Student: How does a binder grip a patch of strands and glycine-rich loops studded with arginines? The arginines are charged and flexible, and the glycines offer only backbone.

Tutor: In principle, carboxylates can pair with the arginines, while other side chains lie against the exposed backbone or hydrogen-bond to it. That is the problem posed by this DUF1707 domain-containing protein from an unclassified Streptomyces. All structures and outcomes here are computed, not measured.

Student: The target sequence is: MTQEPVPWAGGEKLDQRVSHEDRERVAEVLRVAAGDGRLSLEELEERLESCFGARTYGDLAPLVADLPGQAPVTPAEAVRTKDVVRVRRVGASLRYEGPWVAPRRLEAEVRGGNVVLDFSTATVRGAVTHVDVELRGGNLRLIVPDGYSVDADEIDIRGGSVRHRHAQDRPQGIPITHQIVITGKLTGGNVVIQPPRPPRRPGLLRRMLGGGK

The starting design, a 64-residue minibinder that meets it with two helices, is: HYDYSEEEKEEILEDIYFFLIAALNTLSRAIDGDDEEAEEDAELYEEGYEFYKQRYRELLEALQ

In silico complex, binder last:
Amino acid sequence: MTQEPVPWAGGEKLDQRVSHEDRERVAEVLRVAAGDGRLSLEELEERLESCFGARTYGDLAPLVADLPGQAPVTPAEAVRTKDVVRVRRVGASLRYEGPWVAPRRLEAEVRGGNVVLDFSTATVRGAVTHVDVELRGGNLRLIVPDGYSVDADEIDIRGGSVRHRHAQDRPQGIPITHQIVITGKLTGGNVVIQPPRPPRRPGLLRRMLGGGK
Amino acid sequence: HYDYSEEEKEEILEDIYFFLIAALNTLSRAIDGDDEEAEEDAELYEEGYEFYKQRYRELLEALQ
Repeated sequence: MTQEPVPWAGGEKLDQRVSHEDRERVAEVLRVAAGDGRLSLEELEERLESCFGARTYGDLAPLVADLPGQAPVTPAEAVRTKDVVRVRRVGASLRYEGPWVAPRRLEAEVRGGNVVLDFSTATVRGAVTHVDVELRGGNLRLIVPDGYSVDADEIDIRGGSVRHRHAQDRPQGIPITHQIVITGKLTGGNVVIQPPRPPRRPGLLRRMLGGGK
Repeated sequence: HYDYSEEEKEEILEDIYFFLIAALNTLSRAIDGDDEEAEEDAELYEEGYEFYKQRYRELLEALQ
């Protein structure tokens, strides 16, 4: 076997029913494959339809059996990669969360997905990280710890805005030691800049629907 | 009427398609309550929807 299995494929009971979360995980794998050119848009649409209709793990497993899993960037690869990392996603999100090494310059092209950069768990280099995005049909979210500043003056945004969430919660007097400079173009979406947040209560929609949903 | 290349037409339609997929997946996560960020993000797609709706109207006018 030359492919990494999905988390539920090895030794799992194939006749067990899937959750919505299981279907979403498979759908993300399919979207990444389309963004990498391993699936056409027509193939993606067909497999997504089957994914949403799946009832058991046996229904889901064939949809990704011929696709490798998404390979994470390891710390060693990030160090060997020069100062620039280039990433492309179509119909899939790009997420740098948990421990990761930020390049000095990230160039991301994403269509129909979100970009999430969590700098609270990142290792940064030097005084500045450049983030150049071409994002169409999605949002750019930055989780920015104390001691960081964000310069979004140069990004071209069409059909959206730069939004700061919870900015007034920032502690006073913390010196800025790192700057994130955002450039490029964002169409049909927003830049959202926020501090790291503690775990929250269950979703507002579920509470508003009164648990009967 | 503007004369869109075949590549431009395909790009507009693909962008609309993938935008709608991203919006529906965000809404699905928000409804399940499994992703608080998805709930907060769902309202952000309104601006993107209006932008792509206008782009689609422009494409249709160019085909007249």

Each step edits the baseline, the best design so far. Would S28A, in the binder's first helix, weaken or strengthen predicted binding?

Tutor: Probably neither; the predictions are roughly equal. Neither serine nor alanine makes steady contact with the target, so the hydroxyl seems to contribute little. S28 stays.

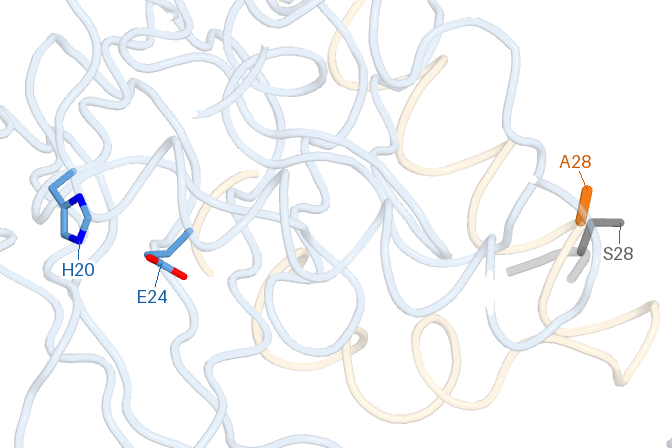
Binder edit S28A with target H20 and E24; close-ups show the old side chain in gray, the new in orange and target residues in blue. Throughout, dashed lines are the polar contacts of just the one model drawn; the text counts only contacts that most of the models share.

Student: How does Y45N, in the second helix, stack up against the baseline?

Tutor: Ahead of it in predicted binding. Tyrosine hydrogen-bonds to target N114, whereas the shorter asparagine bonds to target N139. Binder D41 takes over the bond to N114, and an unfavorable approach between binder R29 and target R95 disappears. Some other contacts go, but a compact amide may fit better among these asparagines. Y45N joins the baseline.

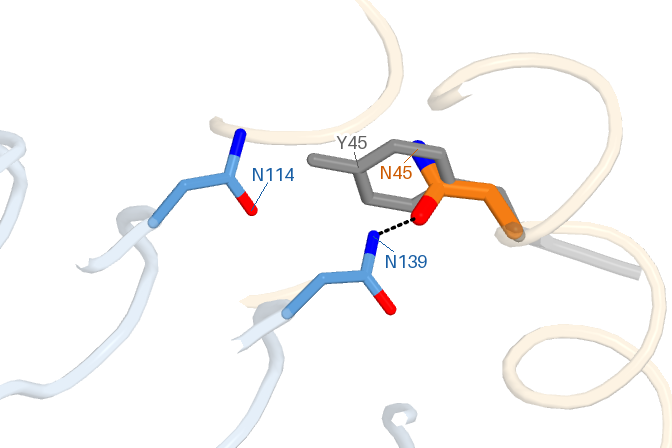
Binder edit Y45N with target N114 and N139.

Student: I'm tempted to drop F18W from consideration. Would I miss a better binder?

Tutor: No, predicted binding declines. Binder F18, in the first helix, rests on target V90 and G91. Tryptophan keeps V90 but trades G91 for R111 and G112, and binder D15 loses its salt bridge to R111. The larger ring may disturb its neighbors, so F18 stays.

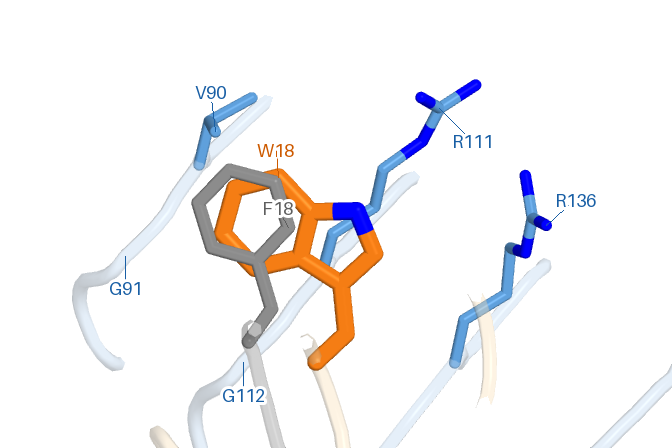
Binder edit F18W with target V90, G91, R111, G112 and R136.

Student: Is the variant with F51S, in the second helix, predicted to bind more weakly or more strongly?

Tutor: Far more weakly, the predictions suggest. The phenylalanine covers target R158, G159, T187 and G188, and with serine no reliable bound arrangement emerges. Glycines leave backbone open to a flat ring, which serine is presumably too small to replace. We keep F51.

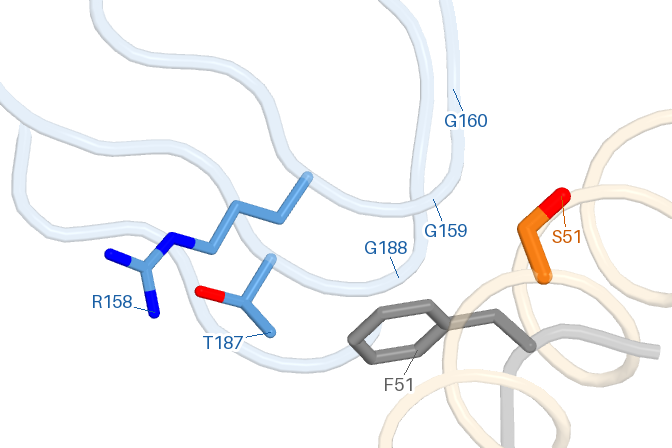
Binder edit F51S, laid onto the earlier design's pose, with target R158, G159, G160, T187 and G188.

Student: Where does D15Q stand against the baseline?

Tutor: Far behind in the predictions. From the first helix, the aspartate forms salt bridges with target R111 and R136 and also leans on R136. The glutamine variant has no dependable pose, so its contacts are unknown. Glutamine is neutral and longer, and the lost charge is the likelier problem. D15 remains.

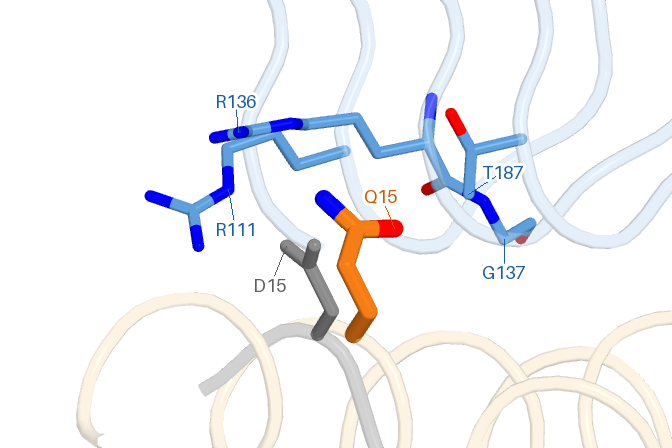
Binder edit D15Q, laid onto the earlier design's pose, with target R111, R136, G137 and T187.

Student: Suppose I skip A22N. Do I pass over a better binder?

Tutor: Yes, it is predicted to bind better. This first-helix alanine touches only target G112. Asparagine lies against G112 and G113 and hydrogen-bonds to target N114 and the backbone of G137. Its amide can both donate and accept hydrogen bonds, which plausibly suits these exposed loops. A22N is carried forward alongside Y45N.

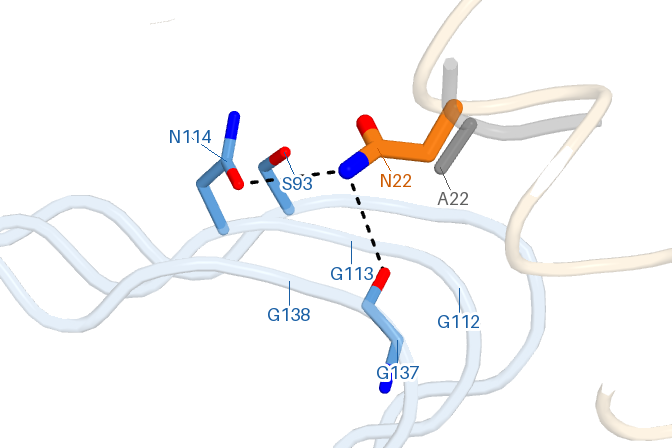
Binder edit A22N with target G112, G113, N114 and G137.

Student: Does E40F make computed binding weaker or stronger?

Tutor: Weaker, by prediction. This second-helix glutamate pairs with target R141, R165 and R197. Phenylalanine settles against R165 and V192, but that packing apparently cannot repay the lost salt bridges. E40 stays.

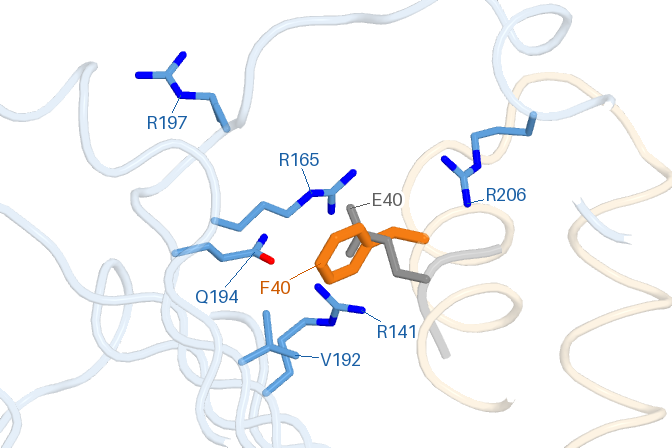
Binder edit E40F with target R141, R165, V192 and R197.

Student: How does F19L compare with the baseline?

Tutor: Far behind in modelled binding. Binder F19, in the first helix, sits against target G137. Leucine only grazes G137 and G188, and binder F51 loses its contact with G188. A branched side chain may be a poor substitute for a flat ring here, and F19 may also help position F51. F19 is retained.

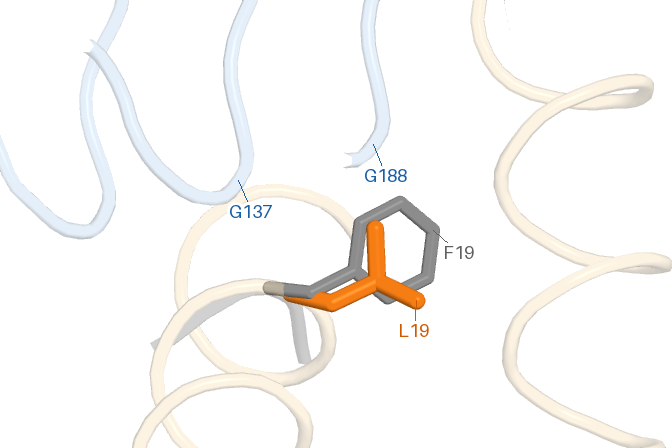
Binder edit F19L, with the old binder laid onto the new pose, beside target G137 and G188.

Student: Would leaving out F18Y cost me a better binder?

Tutor: No, it is expected to bind about the same. In the current baseline, F18 contacts target V90, G91, R111 and G112, and tyrosine does likewise. Unlike tryptophan, it preserves the ring's shape, and its hydroxyl finds no evident partner. F18 stays.

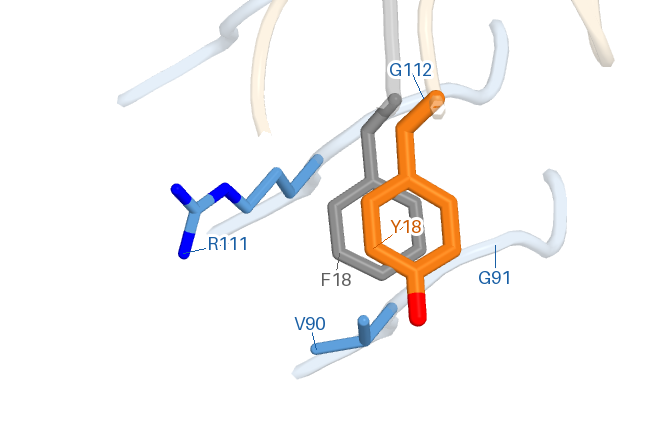
Binder edit F18Y with target V90, G91, R111 and G112.

Student: Is F51T expected to be weaker or stronger than the baseline?

Tutor: Much weaker, the predictions say. Of the ring's target partners, R158, G159, T187 and G188, threonine keeps only G159. The first helix suffers too: binder F19 leaves G137, and binder E11 loses target R136, although E14 picks it up. As with serine, a small polar side chain seems unable to span these loops. F51 remains.

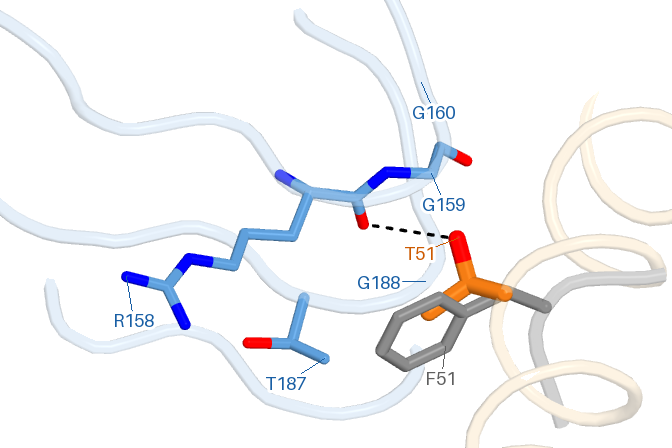
Binder edit F51T with target R158, G159, G160, T187 and G188.

Student: How does G48P, within the second helix, measure up?

Tutor: It comes out ahead in predicted binding. The binder's glycine hardly reaches target G159 and G188, while proline nestles against G188 and G189. Binder D41 replaces N45 in bonding to target N139, and binder E47 gains a hydrogen bond to target S161. Proline often disrupts helices, but here its ring may fill a gap. G48P enters the baseline.

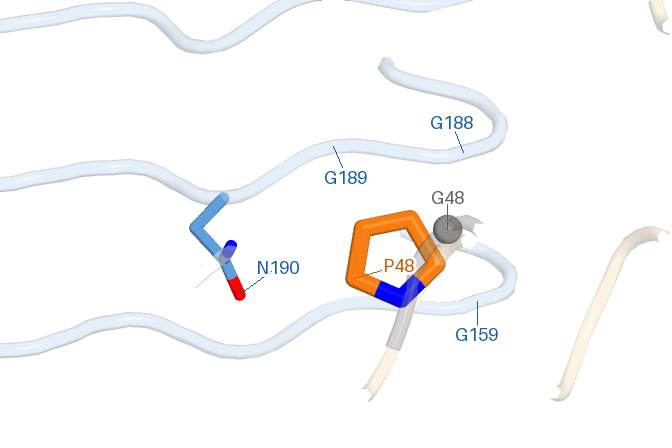
Binder edit G48P with target G159, G188, G189 and N190.

Student: With that proline in place, would I miss a better binder by dropping F18Y?

Tutor: No, predicted binding is again about equal. Both rings lie against target V90, G91, R111 and G112, so the hydroxyl still seems to add nothing. We keep F18.

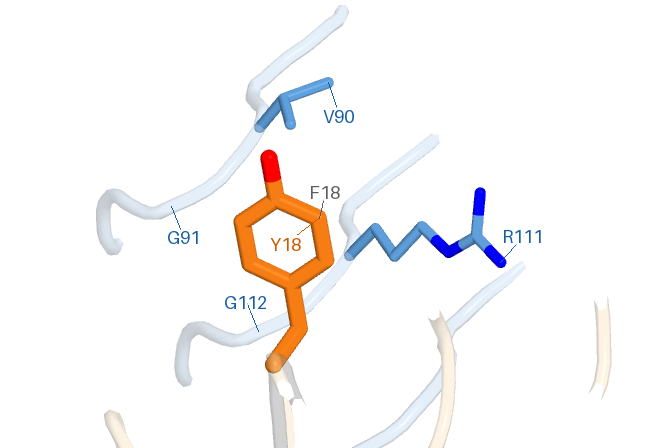
Binder edit F18Y, on the proline-containing baseline, with target V90, G91, R111 and G112.

Student: Would N25K, in the first helix, loosen or tighten predicted binding?

Tutor: Probably neither, as modelled. The asparagine has no lasting target contact, while lysine hydrogen-bonds to the backbone of target G91. Restraining a flexible, positive side chain near an arginine-rich surface may cancel that gain. N25 stays.

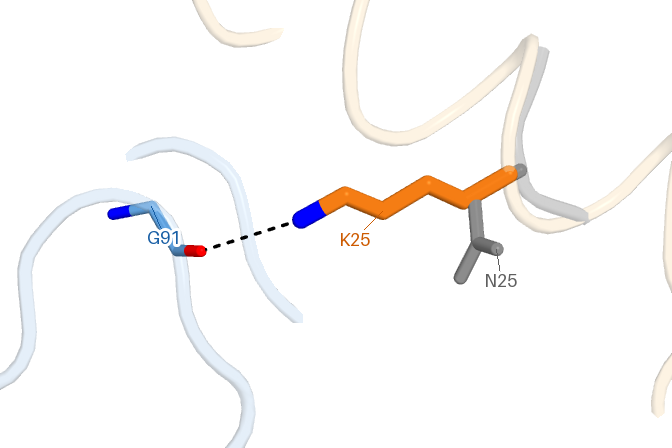
Binder edit N25K with target G91.

Student: How does E40D stack up?

Tutor: Roughly level in the predictions. In this baseline, the glutamate forms a salt bridge with target R141 and rests against R165. Aspartate pairs with both, and binder N45 regains its bond to target N139. Taken with E40F, this suggests that charge matters more than length here. E40 remains.

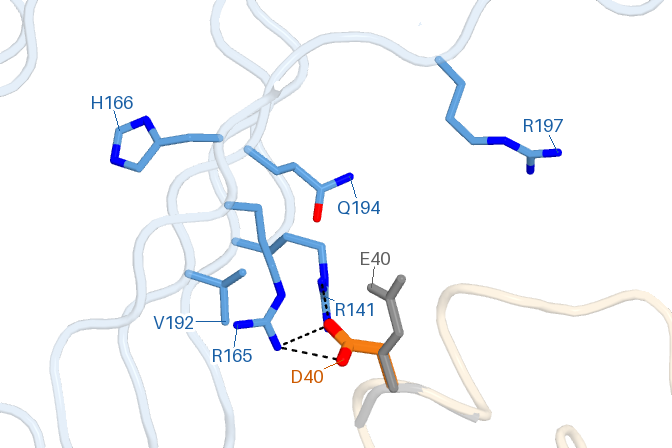
Binder edit E40D with target R141 and R165.

Student: I'm inclined to drop P48S. Would I lose a better binder?

Tutor: No, computed binding falls. Serine swaps proline's packing against target G188 and G189 for a hydrogen bond to the G188 backbone. Binder L44 gains some packing but loses its backbone hydrogen bond to target N190, and binder E47 leaves target G160. Since proline beats both glycine and serine, its bulk or rigidity probably matters. P48 stays.

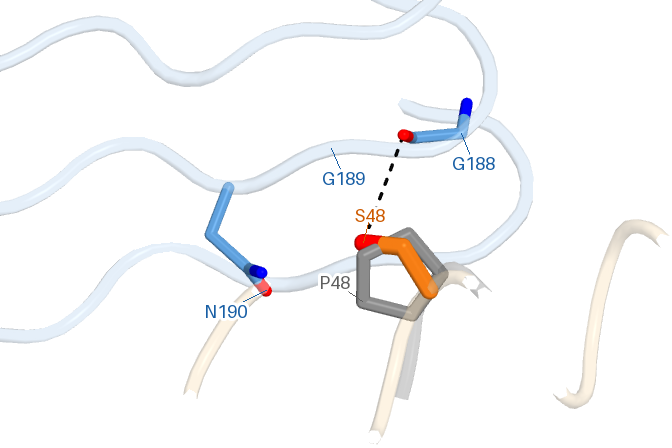
Binder edit P48S, with the old binder laid onto the new pose, beside target G188, G189 and N190.

Student: Which design is best overall?

Tutor: The one carrying Y45N, A22N and G48P. It is predicted to bind far better than the start, with a confidently modelled interface. Its sequence is: HYDYSEEEKEEILEDIYFFLINALNTLSRAIDGDDEEAEEDAELNEEPYEFYKQRYRELLEALQ

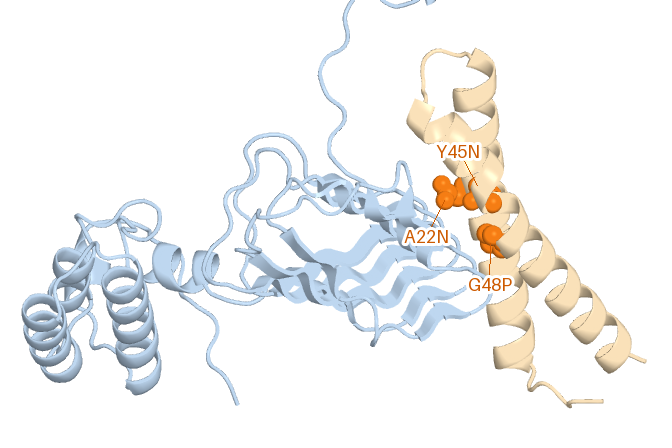
The whole final complex, with the target pale blue, the binder pale orange and side chains that differ from the start as orange spheres.

Student: So what does this target want from a binder?

Tutor: The predictions favor acids facing its arginines: binder D15 at target R111 and R136, and glutamate or aspartate at binder position 40, near R141 and R165. Against the glycine-rich loops, they favor phenylalanine at binder positions 19 and 51, phenylalanine or tyrosine at 18, and proline at 48. Asparagine suits position 22, where it bonds to target N114 and loop backbone, and it beats tyrosine at 45.

They disfavor neutralizing position 15 or 40, replacing the ring at 19 or 51 with something smaller, enlarging 18 to tryptophan, and putting serine at 48. The edits at 25 and 28 make little predicted difference, and a new hydrogen bond alone does not assure a gain.